# A minibinder and its interface with a Uma2 family endonuclease

Let's begin with the starting design, a three-helix minibinder of 67 residues. It lays its first and third helices against our target, a Uma2 family endonuclease from Actinomycetospora, whose sequence here may be just one domain of the protein. Every structure and every binding outcome we discuss is computed, not measured.

Here is the target: MSISYSAPSRLLELADWESLPDDELHHVELVEGVLRVSPRPQFRHQDVLGRVYRALCTRLPPRWTALIEVEIVVEGDPFPTVRVPDVVAVPSGLVGRRARCEASEVRLAVEVLSPGTRRTDRIMKADEYASAGIEHYVLVDPEGATAVVALHEGRYVEVDALELDGVRIDLD

And here is the starting binder: MEDLLELMFEVWKEFKEVAKEAKKDPEAAKKLALEVSKTGQKILEKYEDDGDPEVLEDFKWLVKRYQ

The predicted pose of the binder on its target:
Amino acid sequence: MSISYSAPSRLLELADWESLPDDELHHVELVEGVLRVSPRPQFRHQDVLGRVYRALCTRLPPRWTALIEVEIVVEGDPFPTVRVPDVVAVPSGLVGRRARCEASEVRLAVEVLSPGTRRTDRIMKADEYASAGIEHYVLVDPEGATAVVALHEGRYVEVDALELDGVRIDLD
Amino acid sequence: MEDLLELMFEVWKEFKEVAKEAKKDPEAAKKLALEVSKTGQKILEKYEDDGDPEVLEDFKWLVKRYQ
Repeated sequence: MSISYSAPSRLLELADWESLPDDELHHVELVEGVLRVSPRPQFRHQDVLGRVYRALCTRLPPRWTALIEVEIVVEGDPFPTVRVPDVVAVPSGLVGRRARCEASEVRLAVEVLSPGTRRTDRIMKADEYASAGIEHYVLVDPEGATAVVALHEGRYVEVDALELDGVRIDLD
Repeated sequence: MEDLLELMFEVWKEFKEVAKEAKKDPEAAKKLALEVSKTGQKILEKYEDDGDPEVLEDFKWLVKRYQ
């Protein structure tokens, strides 16, 4: 069951987020100090995510590394936002040197849609990622078309294909 | 984009301005947050019976954090 967080009387800070216990039954993000909770994804979602991840591992230029379930800090205190995209691409040099990832360090974010994906989250995430400077954002719809957007003058514009460093990345 | 979803997005953008103001002037940010929350609440009341339930739920979540 996906429910909006019924918050305590105060907004959370990043330290509160870092202190939360793991929740293996839910996907949890922080949005401007309020927890956003949804059910863990179905096998279909996991299958599609795995295919996207393998394609990225194979096709990304070597200076970029694909990672899954990475917490990215979009905005810090006092109203922090932490998102957990299905797959991200970050500079390979961060692997092994960093305990966390800032959204500004992310080159690509990929979200695999599910029946539980809320329209409001799609709109918010697009604005958040564009504002953070994430160059590429891909929305994979298992039941429909994949949307690929690229950052242009601070806004996302839909493009025909994902391209990083002049290399076309086919996610099929 | 339906009217309610666009209105929610506009209110959300105004709350982002509250967050910027909170870093500079917390008391001004409190006043701004209350004004944005009042606007959000009036929109929620207007669409209570006609709005998409999913969008209404998320909009209530958004507005609640400053009430």

Along the binder's first helix, L5, M8, F9 and W12 rest on a target helix that includes R119, T120, I123, M124 and D127. Farther along, binder A19 and A22 meet a target loop at F79. On the third helix, binder E54, E57 and D58 gather around target R118, while binder W61 and R65 lie by target V34.

At each step we alter the best design so far, which I'll call the template, and compare the result with it.

## The third helix

Our first change is E54V. Binder E54 leans against target R118. If we apply this change, binding is predicted to go down. The variant has no reliable placement on the target, so we can't read its contacts. Plausibly, glutamate suits this positive neighborhood, and branched valine is also less comfortable in a helix.

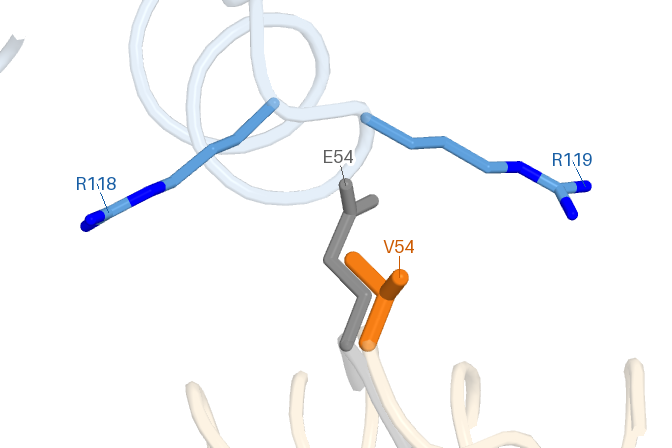
E54V beside target R118 and R119, with the old side chain in gray, the new one in orange and target residues in blue. In every panel, a dashed line is a polar contact in that particular model; some don't hold up in repeat predictions, and the text doesn't count them.

Next comes D58Y. Binder D58 forms salt bridges with target R36 and R118, hydrogen-bonds to T120, and sits snugly against R118 and T120. The computed verdict is a large regression from the template. Again the pose is uncertain. Tyrosine removes the charge and adds a bulky ring, and either could upset this polar cluster.

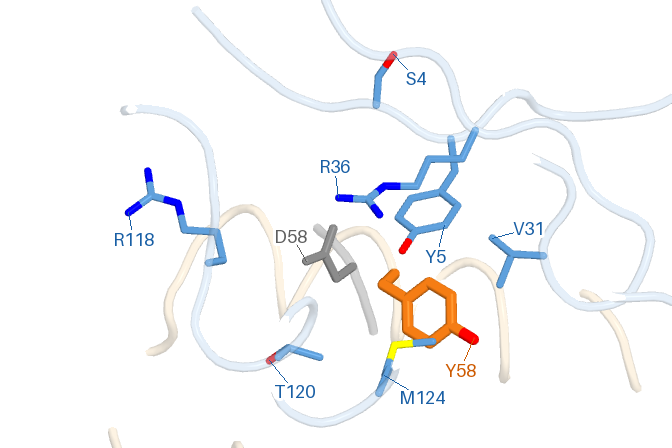
D58Y among target residues including R36, R118 and T120.

Now take R65K. Binder R65 touches target V34 and E32, making a salt bridge with the latter. With lysine in place, the modelled hold on the target stays about the same. Lysine keeps the bridge, hydrogen-bonds to the backbone of target E32, and touches L11 and V34. Either positive side chain seems to serve, and the template keeps its arginine.

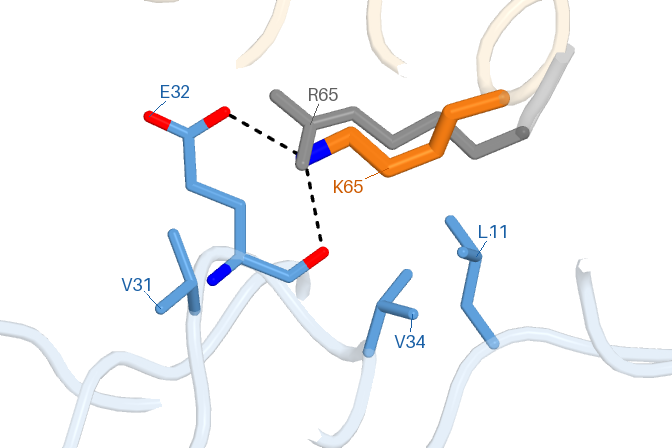
R65K with target L11, V31, E32 and V34.

## Around target R118 and R119

The change E2R reverses a charge on the first helix, where binder E2 forms a salt bridge with target R119. In silico, this variant's affinity is on par with the template's. The arginine finds no lasting partner on the target, which suggests the original bridge contributes little. We stay with E2.

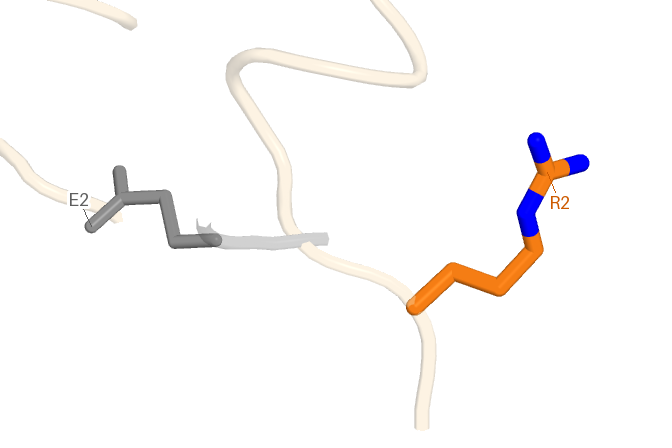
E2R, with the old binder laid onto the new pose and no target residue near enough to draw.

Suppose we combine E2R with E54R, replacing the glutamates that meet target R119 and R118, respectively. If both changes go in, predicted binding drops. No dependable pose emerges. Since E2R alone is neutral, suspicion falls on E54R or on the combination, perhaps through repulsion from the target's arginines.

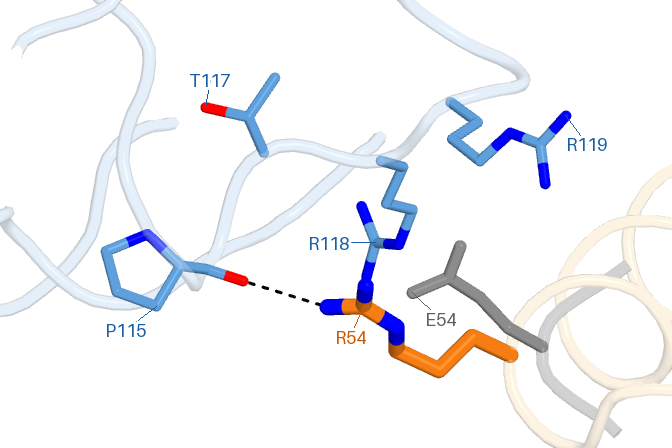
The E54R change near target P115, T117, R118 and R119.

The next step is L5S. Binder L5 nestles against target R119, T120 and I123. The prediction here is a regression from the template. We get no trustworthy picture of the complex, but a small polar serine probably cannot cover the surface that leucine does. Our template is still the starting design.

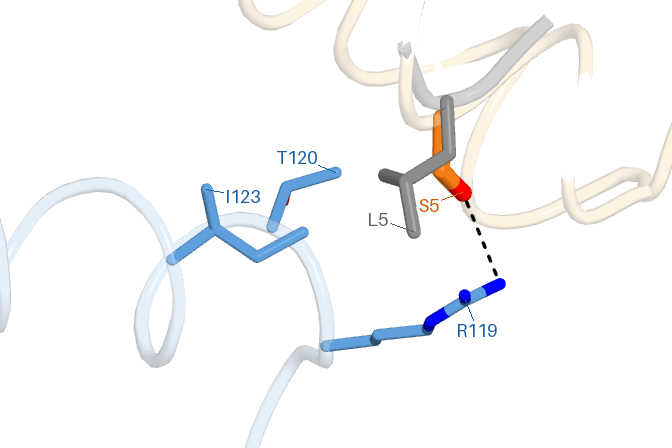
L5S facing target R119, T120 and I123.

## The target loops at F79 and E32

Now we make A19Q and A22I together. Both binder alanines touch target F79. Provided both changes are present, the binder's hold is predicted to tighten, and this becomes our template.

Binder Q19 lies against target P78 and F79, while I22 only grazes P78. The whole pose also shifts. Binder E54 gains a salt bridge with target R118, and binder F59 reaches target T120 and M124. Meanwhile, binder M8, K23 and R65 lose their packing against target T120, P78 and E32, respectively. The benefit may come from fuller coverage of the loop or from the new seating, and we can't assign it to either change alone.

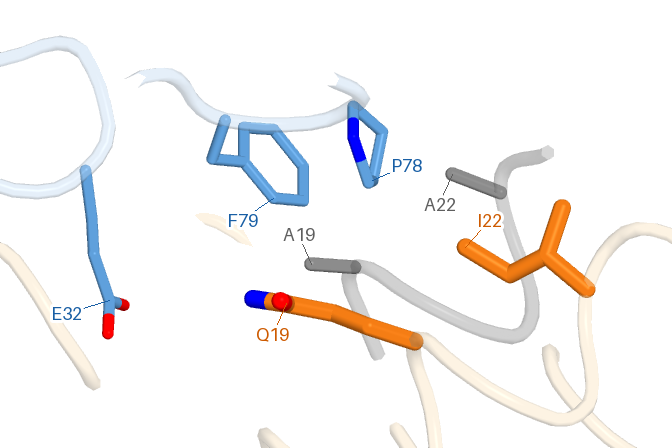
A19Q and A22I with target E32, P78 and F79.

On this template we try R65P. Binder R65 now touches target L11 and F79 and still pairs with E32. The computed result is a major setback. Proline keeps only the contact with target L11. Elsewhere, the new contacts of binder E54 and F59 disappear, although M8 and I22 settle against the target. The likely costs are the missing charge and proline's disruption of helical hydrogen bonding.

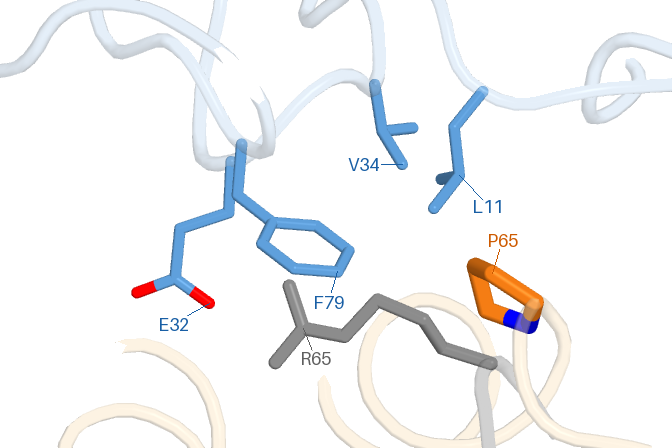
R65P with target L11, E32, V34 and F79.

## Charged contacts on both binding helices

What about D58H? Binder D58 still bridges to target R36 and R118 and hydrogen-bonds to T120. If histidine takes its place, predicted binding falls sharply. The ring rests against target Y5, T120 and M124, but those polar bonds are gone, and binder V55 and F59 lose their target contacts. The fresh contacts apparently cannot make up for a carboxylate between arginines.

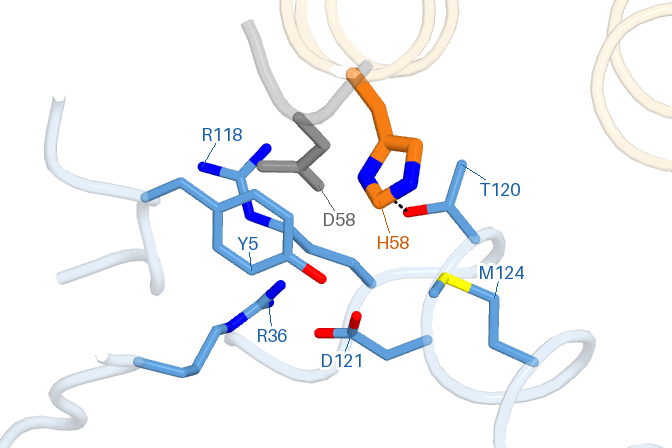
D58H amid target residues including Y5, R36, R118, T120 and M124.

We turn to R65H, again replacing the arginine that meets target L11, F79 and E32. The modelled outcome is a regression from the template. Histidine touches target L11 and hydrogen-bonds to the E32 backbone, but forms no salt bridge. Set beside lysine and proline, this mostly uncharged residue suggests that the position benefits from a long, positive side chain.

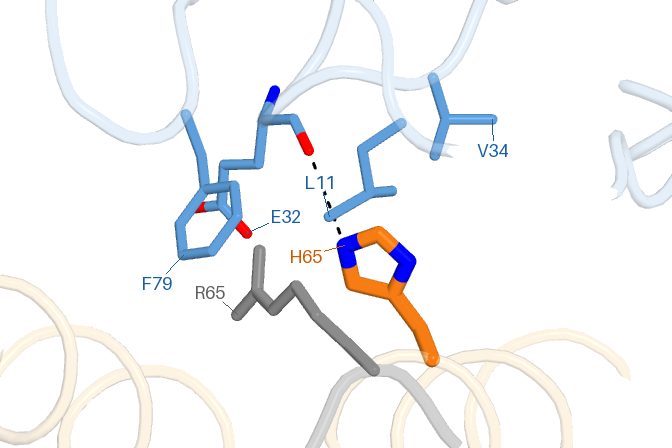
R65H with target L11, E32, V34 and F79.

Over on the first helix, the change is K13H. Binder K13 forms a salt bridge with target D127. With histidine there, the hold is expected to loosen. The new side chain only brushes D127, and binder F9 trades its contact with target D127 for T120 and M124. Histidine probably lacks both the reach and the charge. None of these histidines is carried forward.

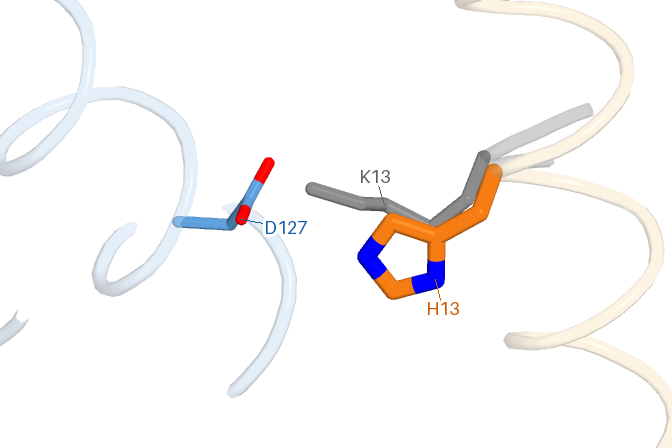
K13H opposite target D127.

## The surface around target T120

Consider L5H, at the leucine that covers target R119, T120 and I123. In silico, affinity declines steeply relative to the template. The binder can't be placed with any certainty. Since small serine and larger histidine both fare poorly, I infer that leucine's nonpolar character matters here, perhaps along with its shape.

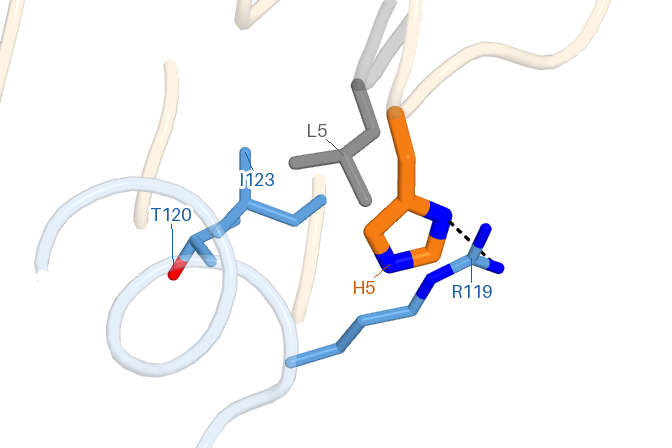
L5H facing target R119, T120 and I123.

One helical turn along, we make M8F. In the current template, binder M8 has no persistent contact with the target. If we put phenylalanine there, predicted binding goes up, and we carry the change forward. The ring sits on target T120 and M124, while binder V55 and F59 give up their contacts with that patch. A broad, rigid ring at position 8 may simply cover it better.

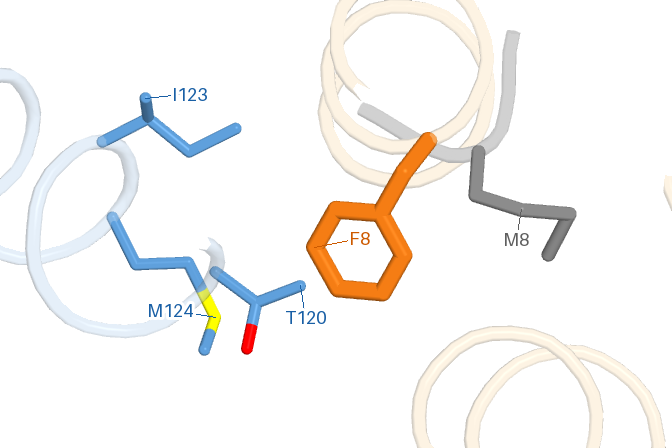
M8F with target T120, I123 and M124.

Then comes F59L. With F8 in place, binder F59 no longer touches the target consistently. The computed verdict is an improvement on the template, so L59 stays. Leucine has no regular target contact either, though binder V55 returns to target T120. The contacts don't fully explain this result. Perhaps the smaller side chain lets the binder's helices settle around F8.

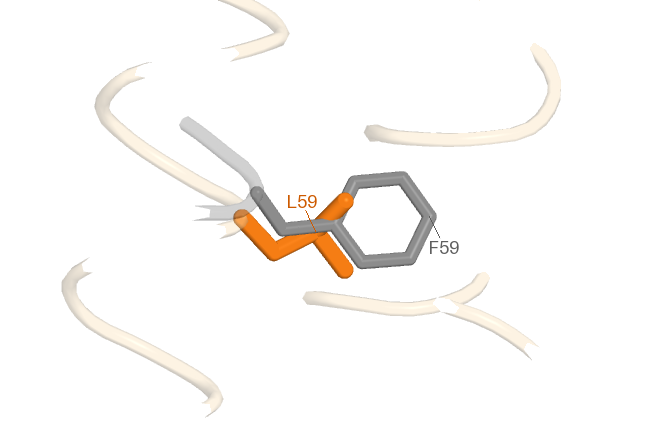
F59L, with no target residue close enough to appear.

## Behind the interface, and at target R36

The change S37A is on the second helix, where binder S37 makes no stable contact with the target. With alanine present, the predicted hold is about the same. Alanine also stays clear of the target. A salt bridge appears between binder K23 and target D77, apparently to little effect, and we keep the serine.

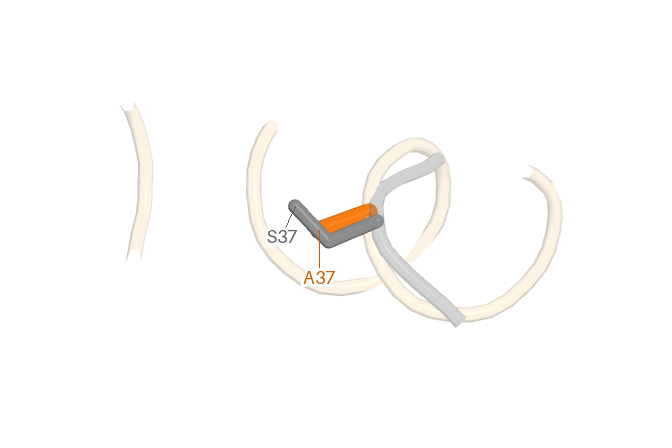
S37A, with no target residue within drawing range.

Now we try D58L. Binder D58 remains paired with target R36 and R118 and hydrogen-bonded to T120. In silico, affinity falls far below the template's, and we keep the aspartate. No convincing pose is found. Leucine is fairly close to aspartate in shape, so together with tyrosine and histidine it points to the lost carboxylate as the likely common problem.

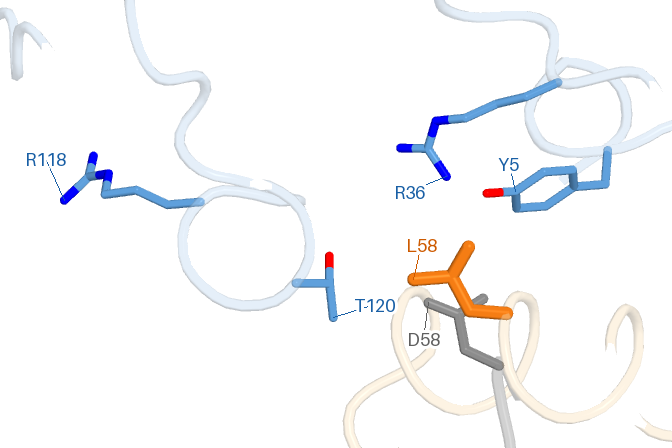
D58L with target Y5, R36, R118 and T120.

## The whole interface

The best design overall carries M8F, A19Q, A22I and F59L. It is predicted to bind far better than the starting design, and its interface is modelled with confidence.

Here is its sequence: MEDLLELFFEVWKEFKEVQKEIKKDPEAAKKLALEVSKTGQKILEKYEDDGDPEVLEDLKWLVKRYQ

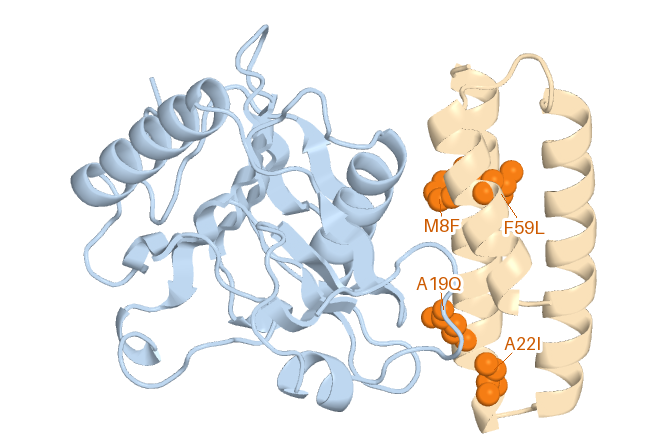
The whole final complex, with the target in pale blue, the binder in pale orange and the side chains that differ from the start as orange spheres.

So what does this target want from a binder? The predictions strongly favor aspartate at binder position 58, where it engages target R36, R118 and T120. Binder D52, E54 and E57 add negative charge around target R118 and R119, and position 54 does better with glutamate than with valine.

Against the target helix, they favor nonpolar side chains, with leucine at binder position 5 and phenylalanine at 8. Binder F9 and W12 continue that surface and W61 meets target V34, though no step tests them. Binder Q19 and I22 are favored as a pair beside target F79, and leucine is preferred at binder position 59, at least when F8 is present.

Facing target D127 and E32, they favor long, positive side chains: lysine at binder position 13, and arginine or lysine at 65. Binder positions 2 and 37 tolerate the changes tried. What the predictions advise against is removing the carboxylate at 58, putting a polar residue at 5, giving up the positive charge at 13 or 65, and placing proline at 65 in the third helix.